# Reading an antibody interface with a HigA antidote protein

The target is a bacterial HigA family protein, the antidote of a toxin-antitoxin addiction module. The site spans its N-terminal tail, the helix that follows, and a helical stretch later in the chain.

Target sequence: MEMYDPPSPGEFINTVYLEPAGLSYIDCAQSLGLPPSTLEQILDGSQSITPELAEKLSHGLGSSPESWLRMQEVYDAWQRRISVAGNVVK

The binder is an antibody Fv, starting from: VH: EVHLVESGGGLVQPGRSLRLSCAASGFTFSEYDMHWVRQAPGKGLEWVSDISRDGSTTGYADSVKGRFTVSRDNAKNSLYLQMNSLRGEDTAIYYCAKFEVFPDFDDDEDLFVWGQGTTVTVSS VL: DIQMTQSPILLSASVGDRVTITCRASQSVFRFANWYQQRTNGSPRLLIYAANQLESGVPSRFSGSGSGTDFTLTINSLQPDDEADYYCQQDLGLPPITFGAGTRLEIK

Co-folded model of the target and the binder:
């Protein structure tokens, strides 16, 4: 059984790291060694977590690179499931 | 069958050291992060430490930082907790645990597994 | 750290009753909340993971609900063997993993 309604990596980063600390994504991106535009794309869901991004997130935010990649996989599987089920209105 | 067996607990005086071991079987140990959780007598569960699957990243509760060191030996399917400068508040049952983050629900392996625990008593 | 506030601390009920235990997280933990049962002299046993998923081998009278900050464990038709301590846990996979203080369920 697949996970229901999991967070995207972007939602996770925002809810767990940015909001509690009052951090802007610009400051966070700088500490991660990422262009701010790249982190913004992660946060809005338009950039998927690649192995390179997973390494940078791991070094800067913690957890393993595999955990970041797995979070992306679980989210993508959920999005595919609801896309099939919710294909009713344009 | 997934099994986690803790050992190395005992009665020790404050300021002394103990090393706990956890023997793992029934799963590919090197593919999973591992955790230590403790429970003081009559109290709830408290997370103590974790270690990443390759051993490169460790975490500790504030109450044990600087005194406890987690390690693993993937060739021996073993997890360890070196506990130095023990205090009375470290008295607890210590559990070795496997926690799965973002589990693959198509996998047949148990997602969350606890050992039976090993008791550490720190008393003069 | 994410605090998990569990209530009630003590619950007394009769065989056949329906009981609920609640848990509130200090910030959203999405669906990453687990429930454990711990009988006297036993190790913790997973009952519910991902808020509402029943662990294999757990009786169907146990159920979980919630997401975000508010979570509920429900036990329908209480049995004598359900006398135990119950813990909620947030499991975001980032340290520190935290537990509720526990609910002791006593059977009259």
């Amino acid at each position: 059984m697949e996970m229901y309604d999991p967070p995207s990596p972007g939602e996770f980063i925002n809810t767990v790291y940015l909001e509690p600390a009052g951090l802007s994504y610009i400051d966070c991106a700088q500490s991660l060694g990422l262009p701010p535009s790249t982190l913004e794309q992660i946060l809005d869901g338009s950039q998927s977590i690649t192995p390179e991004l997973a390494e940078k997130l791991s070094h800067g935010l913690g957890s393993s690179p595999e955990s970041w990649l797995r979070m992306q996989e679980v989210y993508d599987a959920w999005q595919r499931r609801i896309s099939v089920a919710g294909n009713v209105v344009k | 069958e997934v099994h986690l067996v803790e050992s190395g607990g005992g009665l020790v005086q404050p300021g002394r050291s103990l090393r706990l071991s956890c023997a793992a079987s029934g799963f590919t140990f090197s593919e999973y992060d591992m955790h230590w959780v403790r429970q003081a007598p009559g109290k709830g569960l408290e997370w103590v430490s974790d270690i990443s699957r390759d051993g490169s990243t460790t975490g500790y509760a504030d109450s044990v930082k600087g005194r406890f060191t987690v390690s693993r030996d993937n060739a021996k399917n073993s997890l360890y907790l070196q506990m130095n400068s023990l205090r009375g508040e470290d008295t607890a049952i210590y559990y070795c645990a496997k926690f799965e983050v973002f589990p693959d629900f198509d996998d047949d392996e148990d997602l969350f597994v606890w050992g039976q625990g090993t008791t550490v008593t720190v008393s003069s | 750290d994410i605090q998990m506030t569990q209530s009630p601390i003590l619950l007394s009920a009769s065989v056949g009753d329906r009981v609920t235990i609640t848990c509130r997280a200090s910030q959203s933990v999405f669906r990453f909340a687990n429930w454990y049962q711990q009988r006297t002299n036993g190790s913790p046993r997973l009952l519910i993971y991902a808020a509402n998923q029943l662990e294999s081998g757990v009786p169907s009278r146990f159920s979980g609900s919630g997401s975000g900050t508010d979570f509920t464990l429900t036990i329908n038709s209480l049995q004598p063997d359900d006398e135990a301590d119950y813990y909620c846990q947030q499991d975001l996979g980032l340290p520190p993993i935290t537990f509720g203080a526990g609910t002791r369920l006593e059977i009259k």

Nothing here was tested at the bench: a model predicts every structure and every effect on binding. Numbering runs sequentially along each chain. Binder residues are marked heavy or light, and unmarked residues belong to the target. Each mutant is compared with the parent sequence, the best design up to that point.

## CDR-H3 and CDR-L1

Problem: What does heavy P103W do in CDR-H3?

Solution: Computed binding stays about level, and the mutation is not kept. The proline only grazes target M3, whereas tryptophan reaches F12, S67, R70 and M71, and heavy D104 gains a hydrogen bond to S67. But heavy F102 loses M71 and its backbone hydrogen bond to R70, and heavy F105 loses its backbone bond to M1. The changes seem to cancel.

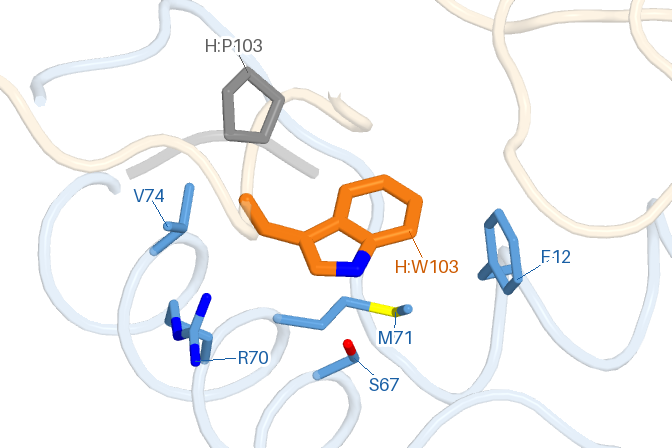
Heavy P103W near target F12, S67, R70 and M71, the old binder overlaid on the new pose, with the old side chain gray, the new orange and target residues blue. Each close-up shows one of several predicted models, with close polar atoms joined by dashes; the discussion ignores those that don't recur across predictions.

Problem: How does light F32G, in CDR-L1, fare?

Solution: It is a large predicted loss. The phenylalanine rests against target M3 and P7, and with glycine the model cannot place the antibody reliably. Removing the ring probably strips the cover from these nonpolar residues and may loosen the loop.

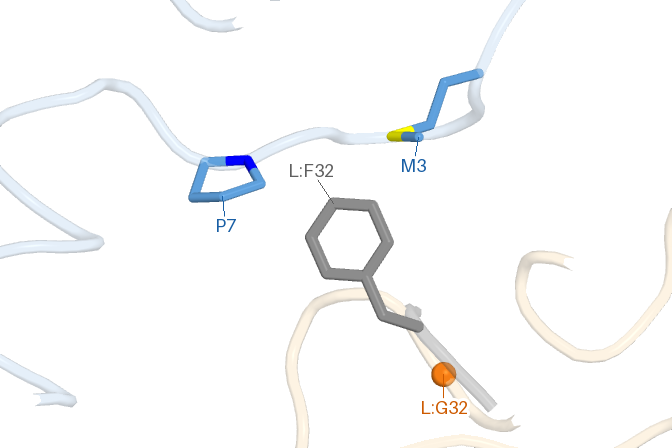
Light F32G with target M3 and P7.

Problem: What follows from heavy F102E with light F30Y/Q53W?

Solution: Computed binding goes down steeply. In the parent sequence, heavy F102 lies against target R70, M71 and V74, light F30 covers P7, E11, F12 and T15, and light Q53 just brushes M1. The mutant has no dependable pose. A charge beside M71 and V74 could be costly, but the three mutations cannot be separated.

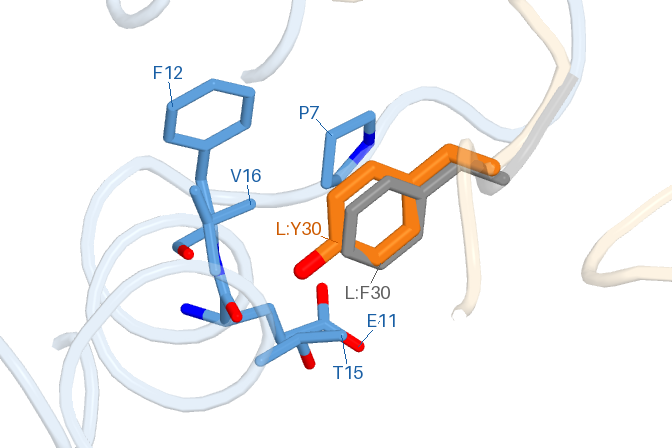
Light F30Y overlaid on the earlier pose, with target P7, E11, F12 and T15.

Problem: What happens with heavy D33E/P103R and light L92I?

Solution: By the model, this mutant is about as likely to bind, so the parent sequence stays. Heavy E33, in CDR-H1, makes hydrogen bonds to target S64 and S67 that the shorter aspartate lacked, while heavy R103 only skims M1 and V74. Light I92 keeps the leucine's contact with F12 but loses V16, perhaps offsetting the new bonds.

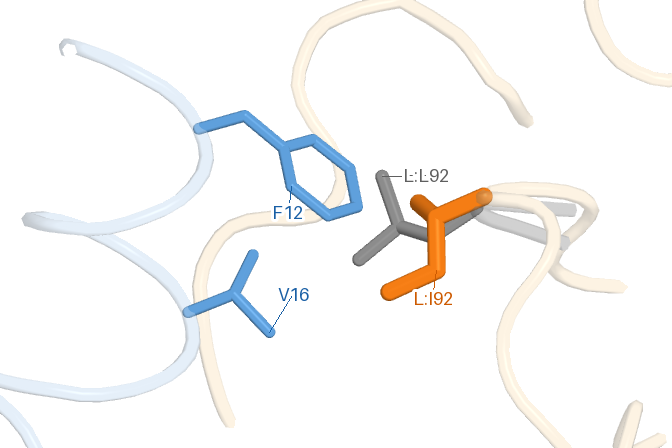
Light L92I with target F12 and V16.

Problem: How does heavy F105Y combine with light F30L/F32M?

Solution: The mutant is far less likely to bind, by the model, and its placement is uncertain. Heavy F105 lay along target M1, E2 and M3, and both light rings met P7. Leucine and methionine are hydrophobic but lack a flat face, which may matter against proline, though no single mutation is isolated.

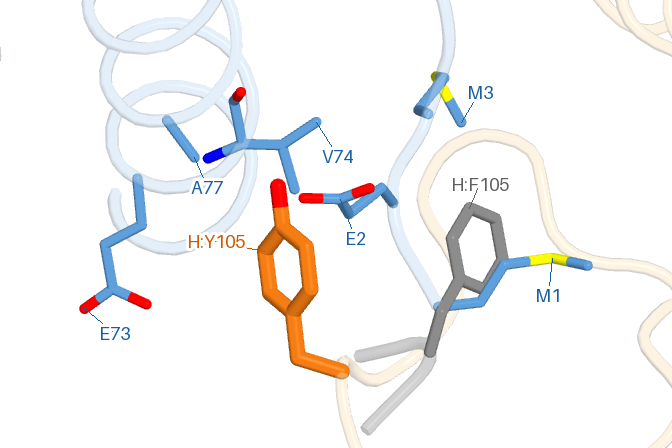
Heavy F105Y with target M1, E2, M3, E73 and V74.

Problem: What do heavy D104G/F105Y and light D91L do together?

Solution: There is no appreciable predicted change, and none is kept. Heavy 104 and light 91 have no lasting target contact before or after. Heavy Y105 gives up the phenylalanine's contacts with target M1, E2 and M3, suggesting that these are dispensable here or that the other mutations compensate.

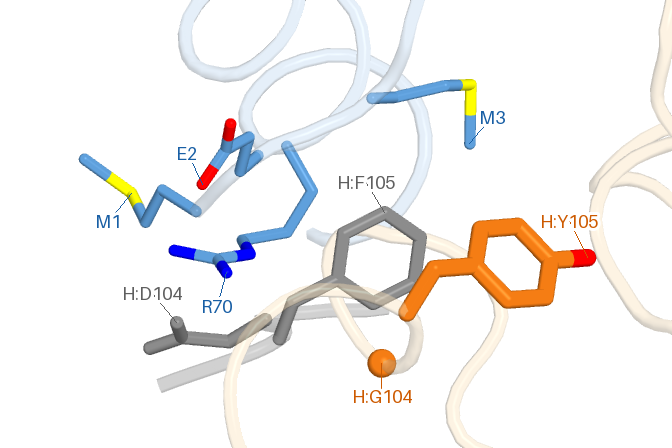
Heavy D104G/F105Y with target M1, E2, M3 and R70.

Problem: What comes of heavy F102L/F105Y/D106E, all in CDR-H3?

Solution: Computed binding goes down, and the model finds no trustworthy pose. Heavy D106 had no stable target contact, and heavy F105Y was tolerated in the previous combination. Suspicion therefore falls on heavy L102, which may cover target M71 and V74 less well than a ring.

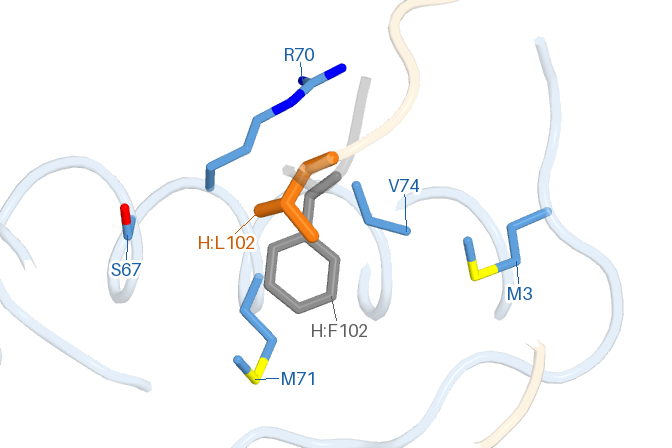
Heavy F102L with target M3, R70, M71 and V74.

Problem: What is the effect of light F30N/Q53I?

Solution: The predicted loss is large, with no reliable docking. Light Q53, in CDR-L2, hardly reaches the target, so light F30N is the likelier cause. A small polar amide is a poor substitute for a ring spread across target P7, E11, F12 and T15.

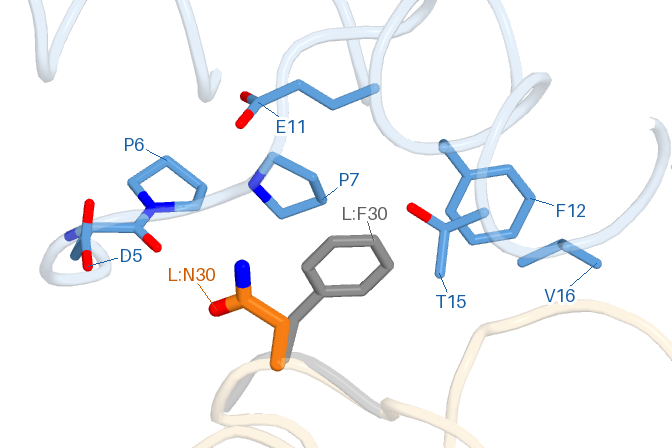
Light F30N overlaid on the earlier pose, with target P7, E11, F12 and T15.

## CDR-L3 and the neighboring loops

Problem: How does light G93P/L94F, in CDR-L3, compare?

Solution: It is a predicted gain and becomes the parent sequence. The glycine only brushed target S63, while proline sits against F12 and may stiffen the loop. Light F94 retains the leucine's contacts with Y17 and S63 but not F12. The pair wins even though heavy F105 leaves M1 and E2, and light R31 loses a hydrogen bond to the Y4 backbone.

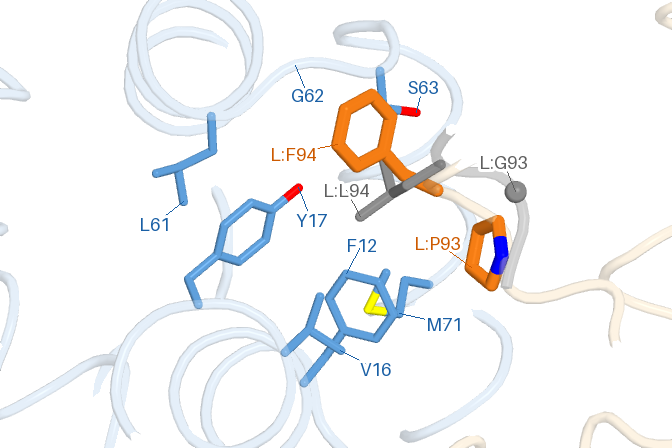
Light G93P/L94F with target F12, V16, Y17 and S63.

Problem: What do heavy F102I/F105W and light F30Y do?

Solution: Computed binding falls sharply, and no pose is convincing. Heavy F105 has no consistent target contact in this parent sequence. The other mutations alter the rings facing target M71 and V74 and facing P7 and F12. Both positions also changed together in an earlier large predicted loss, so their shares remain unclear.

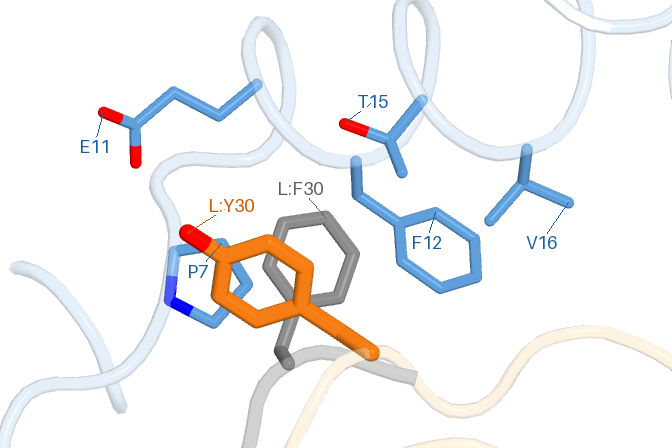
Light F30Y with target P7, E11, F12 and T15.

Problem: What does adding a hydroxyl through light F32Y do?

Solution: The mutant is less likely to bind, by the model. Tyrosine touches target M3 as well as P7, and light F30 picks up V16. However, the pose shifts, and heavy F102 loses R70 and V74. Taken with the glycine result, this suggests a snug spot that suits a plain phenyl ring.

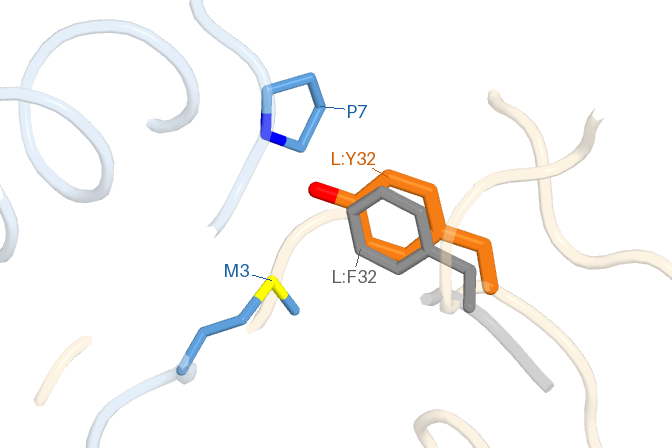
Light F32Y with target M3 and P7.

Problem: What results from heavy S52G/D104E with light A33V?

Solution: Computed binding goes up, and all three are carried forward. Heavy D104 only skimmed target R70 and V74, but the longer glutamate lies against E2, M3 and V74 and hydrogen-bonds to the M3 backbone. Heavy P103 also gains M1, and heavy F105 gains E73. Heavy 52 and light 33 make no steady contact either way, so the glutamate's reach is the likeliest explanation, though it is not tested alone.

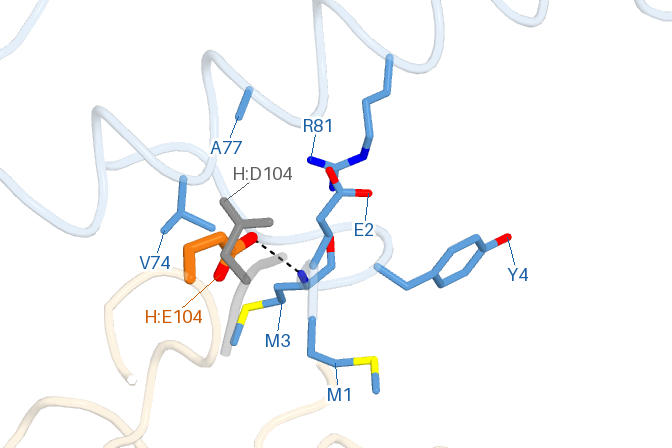
Heavy D104E with target E2, M3, V74 and R81.

## Around the tips of CDR-H3 and CDR-L3

Problem: How does heavy F99L/F105Y fare?

Solution: It is a predicted loss. Heavy 99 stays clear of the target. Heavy F105 now sits on target R70, E73 and V74, and tyrosine trades these for M1. Heavy E104 gains a salt bridge to R70 but loses E2, M3 and its hydrogen bond to the M3 backbone, apparently a poor exchange.

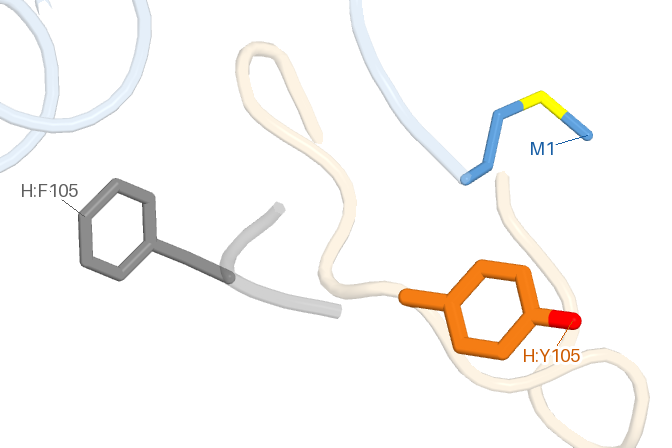
Heavy F105Y with target M1, the old binder overlaid on the new pose.

Problem: What does light P95L, in CDR-L3, change?

Solution: By the model, the mutant is more likely to bind, and it becomes the parent sequence. The proline had no regular target contact, and leucine merely grazes V16. Its neighbors do more: light P93 gains M71 and light F94 gains S67, although light P93 loses a backbone hydrogen bond to S63 and heavy F102 loses R70. Removing the proline may let the loop settle more closely.

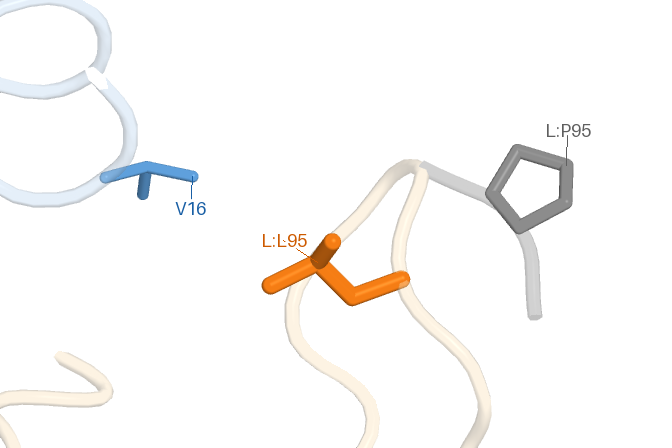
Light P95L with target V16.

Problem: What happens when heavy F105Y joins light F30L?

Solution: Computed binding goes far down. Leucine keeps target P7 and T15 but loses E11 and F12, and heavy Y105 leaves R70, E73 and V74. The pose shifts: light Q53 meets Y4, heavy P103 loses M1, and heavy E104 loses its hold on M3. Both chains appear to be disturbed.

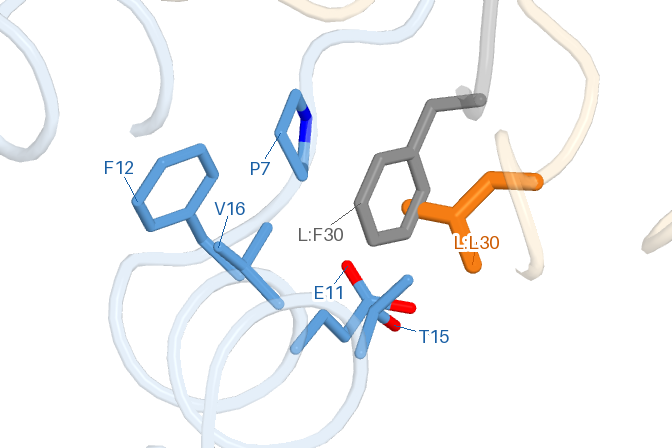
Light F30L with target P7, E11, F12 and T15.

Problem: What does heavy F105Y do alone?

Solution: It gives a predicted loss, milder than with light F30L, which implies that the leucine adds its own cost. Tyrosine again leaves target R70, E73 and V74. Heavy F102 regains R70, but heavy P103 loses M3, and heavy E104 loses E2 and the M3 backbone bond. The hydroxyl seems to upset a loop arrangement that was absent when this mutation was tolerated earlier.

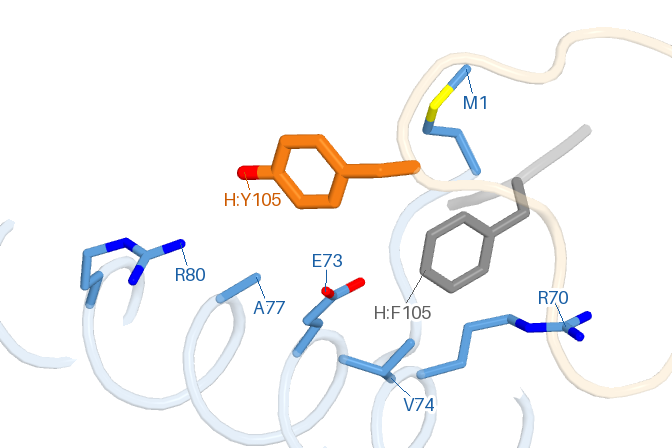
Heavy F105Y with target M1, R70, E73 and V74.

Problem: How does heavy T57S/F105Y compare?

Solution: This mutant is less likely to bind, by the model. Heavy 57, in CDR-H2, has no persistent target contact with either side chain. Heavy Y105 only brushes target M1 and E2, and heavy E104 loses E2 and M3 while heavy F102 regains R70. The pattern resembles that of the tyrosine alone.

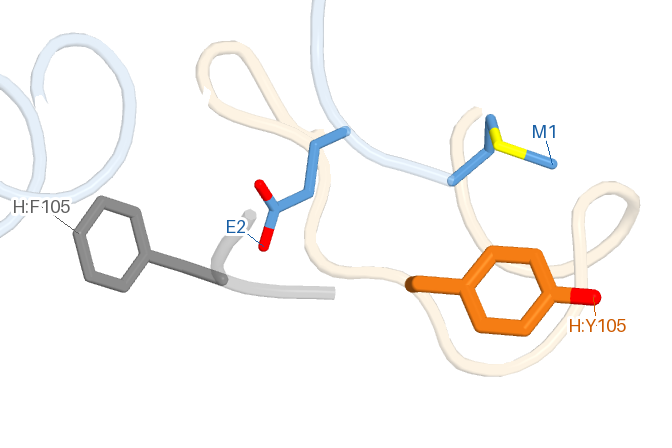
Heavy F105Y with target M1 and E2, the old binder overlaid on the new pose.

## The whole interface

The best design carries heavy S52G/D104E and light A33V/G93P/L94F/P95L. It is far more likely to bind than the start, by the model, and its predicted interface is confident.

Final sequence: VH: EVHLVESGGGLVQPGRSLRLSCAASGFTFSEYDMHWVRQAPGKGLEWVSDIGRDGSTTGYADSVKGRFTVSRDNAKNSLYLQMNSLRGEDTAIYYCAKFEVFPEFDDDEDLFVWGQGTTVTVSS VL: DIQMTQSPILLSASVGDRVTITCRASQSVFRFVNWYQQRTNGSPRLLIYAANQLESGVPSRFSGSGSGTDFTLTINSLQPDDEADYYCQQDLPFLPITFGAGTRLEIK

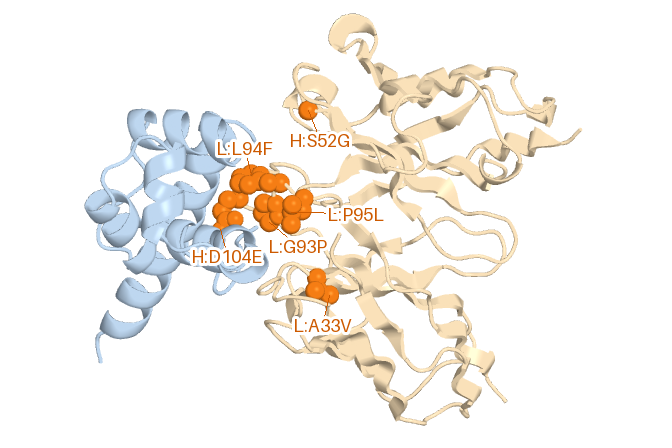
The final complex, target pale blue and binder pale orange, with side chains that differ from the start as orange spheres.

In CDR-L1, the predictions favor phenylalanine at light 30, over target P7, E11, F12 and T15, and at light 32, over M3 and P7. Beside them, light R31 forms a salt bridge with D5.

In CDR-L3, they favor a hydrophobic run. Light L92 covers target F12 and V16, light P93 meets F12 and M71, and light F94 spans F12, S63, S67, W68 and M71. Leucine is preferred to proline at light 95.

In CDR-H3, they favor a glutamate between nonpolar rings. Heavy E104 hydrogen-bonds to the backbones of target M1 and M3 and forms a salt bridge with R81. Heavy F102 covers M3, M71 and V74, and heavy F105 lies on R70, E73 and V74.

The predictions argue against shrinking light F30 or F32, and against tyrosine at light 32 or, once heavy E104 is present, at heavy 105. Tyrosine at light 30 and replacements for heavy F102 also fare poorly, though only in combinations. New contacts bring little predicted benefit when they displace existing ones.